Q: The site on this Bacillales carboxylesterase mixes greasy side chains with charged and polar ones, across helices, strands and loops. How can a nanobody cover the first kind while giving the others partners?

The target sequence: MRDGAIKAPETIFLESGSRAVLLLHGFTGNSIDVRRLGHYLNKRGYTCFAPIYEGHGGPPEELLKSGPNAWWHDVEQAMELLKKNGYTEIAVCGLSLGGVFSLKCGYTFPVKGIIPMCAPAYPAESERLIAGAASYARTYKRYQGKSEAVLTAELNRLNGKSLMC

The starting nanobody: QVQLQESGGGLVQAGGSLRLSCAASGTSFILLPGGWYRQAPGKERELVAGIARGGITEYADSVKGRFTISRDNAKNTVYLQMNSLKPEDTAVYYCAVEVLMLSARVTTKLYWGQGTQVTVSS

A model of the two together, with the target as the first chain:
Amino acid sequence: MRDGAIKAPETIFLESGSRAVLLLHGFTGNSIDVRRLGHYLNKRGYTCFAPIYEGHGGPPEELLKSGPNAWWHDVEQAMELLKKNGYTEIAVCGLSLGGVFSLKCGYTFPVKGIIPMCAPAYPAESERLIAGAASYARTYKRYQGKSEAVLTAELNRLNGKSLMC
Amino acid sequence: QVQLQESGGGLVQAGGSLRLSCAASGTSFILLPGGWYRQAPGKERELVAGIARGGITEYADSVKGRFTISRDNAKNTVYLQMNSLKPEDTAVYYCAVEVLMLSARVTTKLYWGQGTQVTVSS
Repeated sequence: MRDGAIKAPETIFLESGSRAVLLLHGFTGNSIDVRRLGHYLNKRGYTCFAPIYEGHGGPPEELLKSGPNAWWHDVEQAMELLKKNGYTEIAVCGLSLGGVFSLKCGYTFPVKGIIPMCAPAYPAESERLIAGAASYARTYKRYQGKSEAVLTAELNRLNGKSLMC
Repeated sequence: QVQLQESGGGLVQAGGSLRLSCAASGTSFILLPGGWYRQAPGKERELVAGIARGGITEYADSVKGRFTISRDNAKNTVYLQMNSLKPEDTAVYYCAVEVLMLSARVTTKLYWGQGTQVTVSS
């Protein structure tokens, strides 16, 4: 078992042509979830950008300090970065929650296309987001090698908190 | 941490040419738009030329046709080729670049060079 030091993922930027694809990960995910797709598209002449939303990719306590409004802001920032850098032909591809964000991008920005993957028909309720964060926390802390007693205490503390809006 | 290295300034006679370079070095970053600004004594700093990572350029009216901005993304370097120089071009030239930090969140930082003197004699 690794010593509990989990390497933080990095934002992915794969430069190629003038057409860009924004790749959006899902809830509790990170840029690694779309990395293979990014390389596939990049080999075919697309510049690919995969940001990581606030609170994602690290300790679950940081995820619970964030919320959908902050995550959408990160998507907006990523779109503005691409526009500012001269990419006028942008498509948005998103997984799960990222698929919902890709649909919102289609409504919000003049994108060339959207590719939602496994996007839910309705936004997740706060109770479902909290449960998902608790499940992520259990998996993350078990990977760190924490005992069940420590894990139960930490999960109880997390359940007493709400996601930021 | 990103560091900028400027080069290419100096003294030149009117009608001459200079090429300015601005190279960014460091780890875990992407060089986004870059540009050159200049400031003559007693005057405000002004944009001379800018270039986006995708290649779109802009120029101040006073330098159009004489100056060319370019970039080499593999070397993280922005260049300003200055031709047909005039005494009015005398100024301190500053490189400015925006950098995407690849750490967890979408974060950009603006970096300025230390400035390089360009002096055009008549």

A: It needs shapes that fit and charges that complement. All structures and binding effects here are computed, not measured. Numbering is sequential along each chain, with no antibody scheme. Edits are always in the binder, and each variant is compared with its parent, the best design so far.

Q: What do S28→E and E98→D do?

A: The variant is predicted to bind more weakly, and has no reliable pose. In the parent, CDR1's S28 hydrogen-bonds to target E10, and CDR3's E98 forms a salt bridge with target K84. Glutamate may repel E10, while the shorter aspartate may not reach K84.

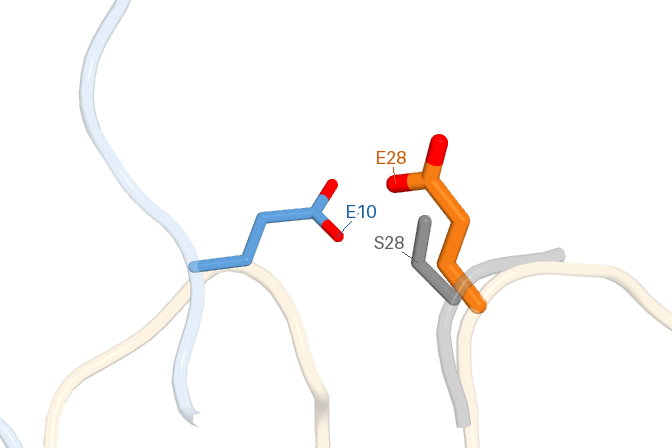
S28→E beside target E10, with the old side chain gray, the new one orange and target residues blue. The close-ups each come from a single predicted structure, whose polar contacts are dashed; the description keeps to bonds found in a majority of the models.

Q: How about L32→I with R105→K?

A: Predicted binding is weaker, and the placement is uncertain. CDR1's L32 rests on target L81 and N85; CDR3's R105 pairs with target E54 and D74. Isoleucine branches earlier and lysine has a smaller charged head, so either could spoil the fit.

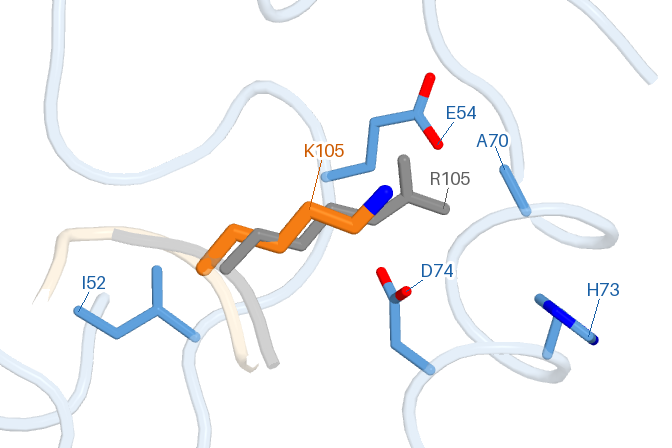
R105→K near target E54 and D74.

Q: And L32→Y with L102→Y?

A: Computed binding goes down sharply, leaving no trustworthy pose. CDR3's L102 lies against target E10 and T11, with a backbone hydrogen bond to T11. Tyrosine may be too bulky at either position.

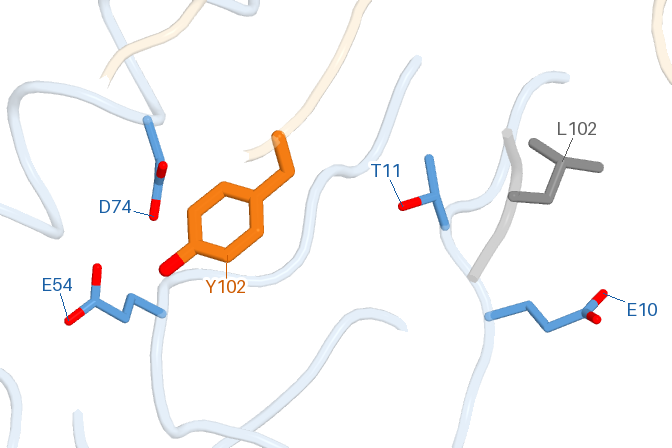
L102→Y, overlaid on the parent's pose, near target E10 and T11.

Q: What about I30→S with E98→D?

A: This ranks far worse, with no dependable pose. CDR1's I30 covers target F13, and a small, polar serine would probably leave that ring exposed. The shortened acid at 98 may contribute too.

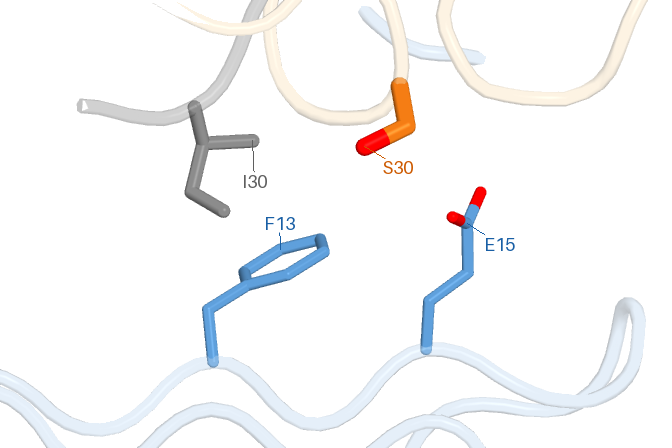
I30→S, overlaid on the parent's pose, near target F13 and E15.

Q: And I30→S with A104→P?

A: It is predicted to bind much worse, and its position is unresolved. CDR3's A104 only grazes target P9, T11 and I52, but proline would constrain the loop and remove a backbone NH. I30→S is again a suspect.

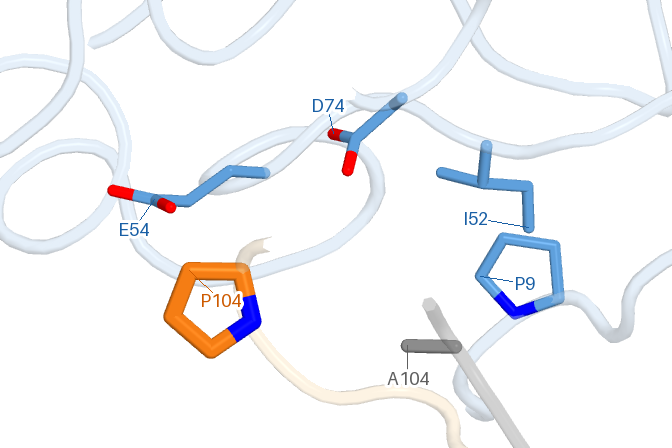
A104→P, overlaid on the parent's pose, near target P9 and I52.

Q: What happens with L32→D and L102→F?

A: Predicted binding is far weaker, and no clear pose emerges. Aspartate would put a charge against greasy target L81, and phenylalanine could crowd target T11.

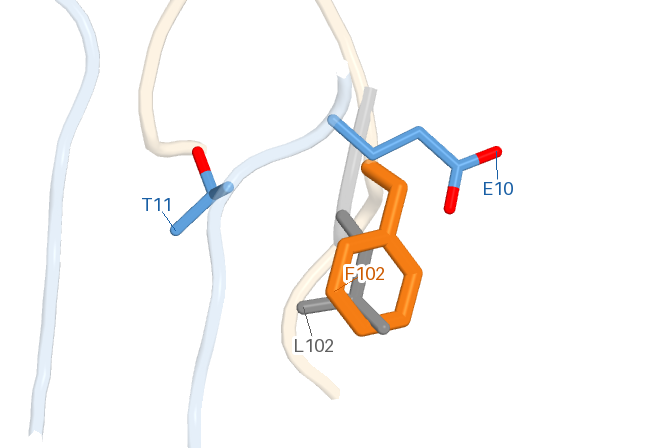
L102→F beside target E10 and T11.

Q: How do A52→S and S103→R fare?

A: They are predicted to bind more tightly, and this variant becomes the parent. CDR3's S103 only brushes target T11, whereas arginine reaches target E10 and forms a salt bridge. In CDR2, serine touches target N85 less than alanine does. Binder V106 also gains packing on target Q77 and A78, so the new charge pair is only one possible cause.

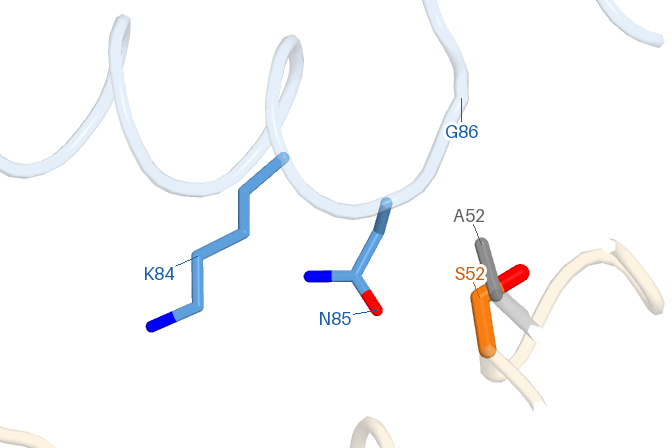
A52→S near target K84, N85 and G86.

Q: What about P33→I with L110→D?

A: Computed binding goes up, and both edits carry forward. CDR1's P33 skims target N85, while isoleucine leans on target K84, whose long carbon chain suits a greasy neighbour. Position 110, in CDR3, makes no lasting contact either way. Backbone hydrogen bonds also form from binder R53 and G54 to target N85, and from binder A104 to target T11, suggesting the loops settle better.

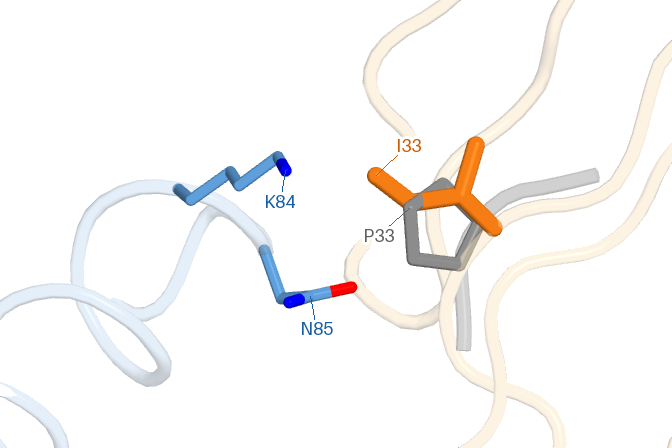
P33→I beside target K84 and N85.

Q: And L32→Q with A104→K?

A: The pair ranks much worse, without a credible pose. Glutamine would bring a polar amide to target L81, and a long lysine might disturb the backbone bond between binder 104 and target T11.

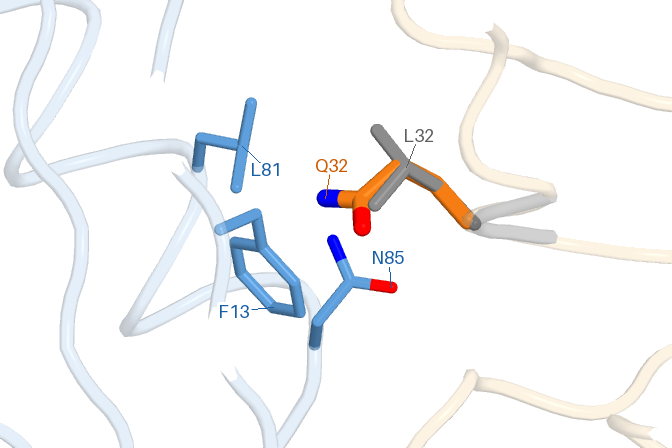
L32→Q, overlaid on the parent's pose, near target F13, L81 and N85.

Q: What of I30→V, L32→N, I33→L and V106→I together?

A: This variant is predicted to bind far more weakly, and cannot be placed reliably. CDR3's V106 sits on target P51 and bonds to target I52 through the backbone. Three edits stay hydrophobic, so polar asparagine facing target L81 is the natural suspect, though nothing isolates it.

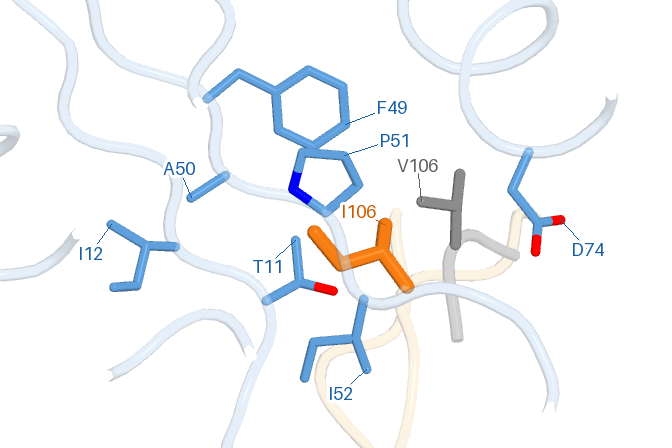
V106→I, overlaid on the parent's pose, near target F49, P51 and I52.

Q: How about I30→T with L32→G?

A: Computed binding drops steeply. Threonine hardly meets target F13, while glycine loses target L81 and only grazes N85. Binder L100 comes off target F49, L102 comes off target E10, and R53 loses its backbone bond to target N85. New contacts from binder I33, N73 and E98 apparently cannot make up for the lost hydrophobic cover.

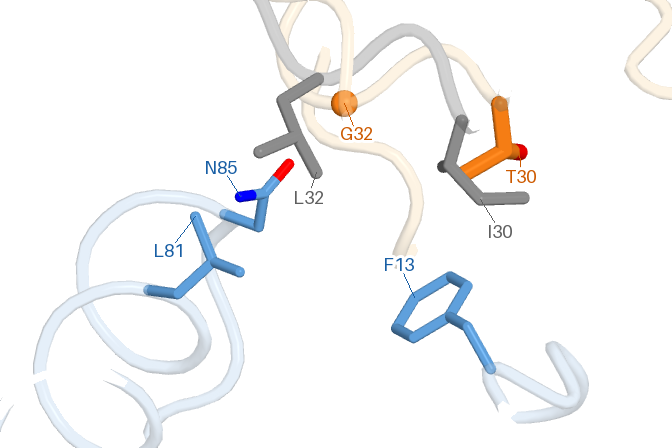
L32→G and I30→T near target F13, L81 and N85.

Q: And S52→V with R103→G?

A: Predicted binding is about the same, so the parent stays. Valine rests on target N85 as serine does. Glycine gives up the salt bridge to target E10 but makes backbone hydrogen bonds with target T11, and framework N73 gains a hydrogen bond to target E15. The salt bridge therefore looks replaceable.

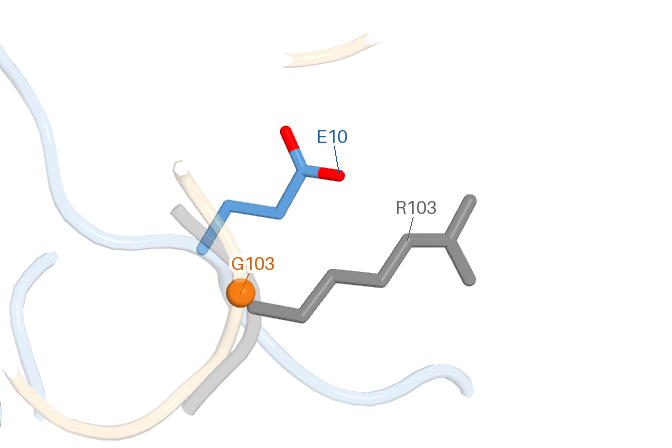
R103→G beside target E10.

Q: What do I30→V, L32→V, L100→F and R103→G give?

A: They rank far worse, with no convincing pose. CDR3's L100 fits against target F13 and F49, where a rigid ring might clash, and valine at 32 may fall short of target L81.

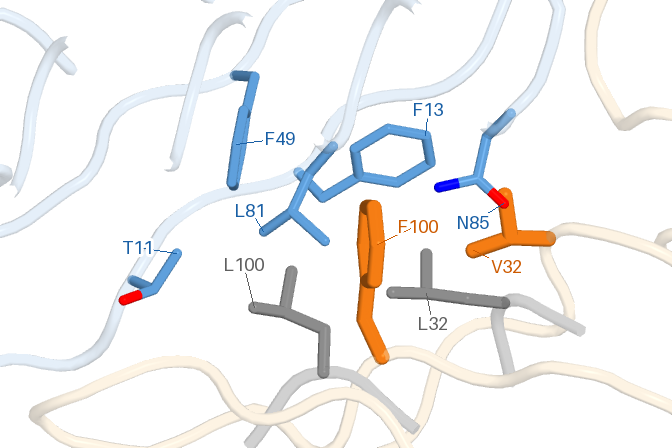
L100→F and L32→V near target F13, F49 and L81.

Q: What about I30→V, G54→A, M101→R and T107→S?

A: Predicted binding is stronger, making this the new parent. Valine still covers target F13. In CDR2, A54 keeps the backbone bond to target N85 and adds packing on target G86 and Y87, plausibly through its methyl. Binder R53 gains packing on target N85 and Y87, and N73 bonds to target E15, although binder I56 and R103 lose packing. In CDR3, 101 loses a faint touch on target T11, and 107 still has no stable contact. No single edit can take the credit.

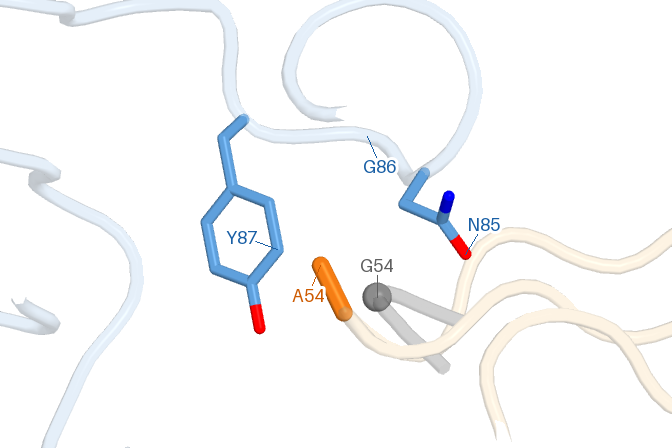
G54→A beside target N85, G86 and Y87.

Q: And S52→E with R105→K?

A: The result is predicted to bind much more weakly. Glutamate stays on target N85 but moves its hydrogen bond from that residue's backbone to target G86's. Lysine keeps both salt bridges but no longer packs on target D74. These small shifts don't fully explain so large a loss.

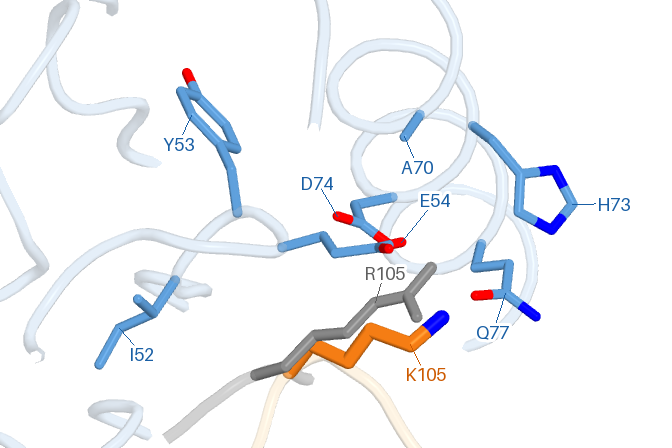
R105→K near target E54, H73 and D74.

Q: How do L32→E and I33→F do?

A: Computed binding goes down a long way, and the pose is uncertain. Glutamate would place a charge beside target L81, and phenylalanine may be too large for isoleucine's place against target K84.

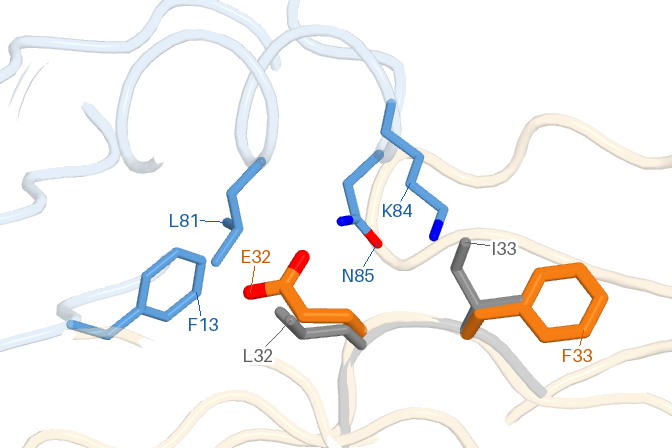
L32→E and I33→F, overlaid on the parent's pose, near target L81, K84 and N85.

Q: Which design comes out best overall?

A: The one carrying I30→V, P33→I, A52→S, G54→A, M101→R, S103→R, T107→S and L110→D. It ranks far better than the start, though its predicted interface is only moderately confident.

Its sequence: QVQLQESGGGLVQAGGSLRLSCAASGTSFVLLIGGWYRQAPGKERELVAGISRAGITEYADSVKGRFTISRDNAKNTVYLQMNSLKPEDTAVYYCAVEVLRLRARVSTKDYWGQGTQVTVSS

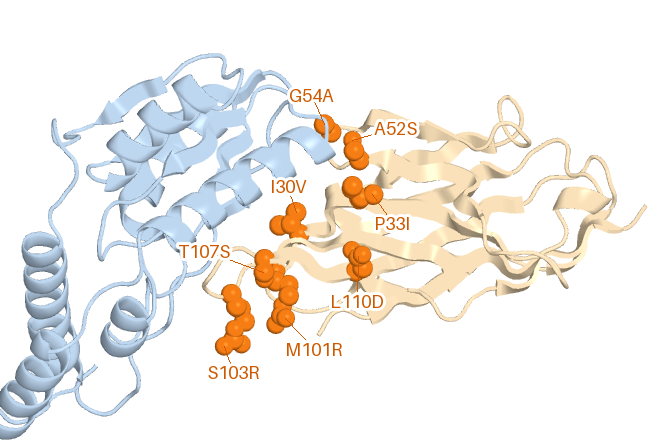
The whole final complex, with the target pale blue, the binder pale orange and the changed side chains as orange spheres.

Q: So what does this target want from a binder?

A: The predictions favor aliphatic side chains over the target's F13, F49 and L81: valine or isoleucine at binder 30, and leucine at 32 and 100. Isoleucine at 33 suits target K84, while serine at 52 and alanine at 54 suit the target's N85 to Y87 stretch. Binder 102, 104 and 106 hold target T11 and I52 through backbone bonds. Around these, binder R53 pairs with target E15, E98 with target K84, and R105 with target E54 and D74, while 103 appears more forgiving.

The predictions disfavor replacing L32, polar residues at 30, aromatics at 33, 100 or 102, and even the like-charge swaps E98→D and R105→K. Since edits always come in groups, these warnings are inferences, best supported at position 32.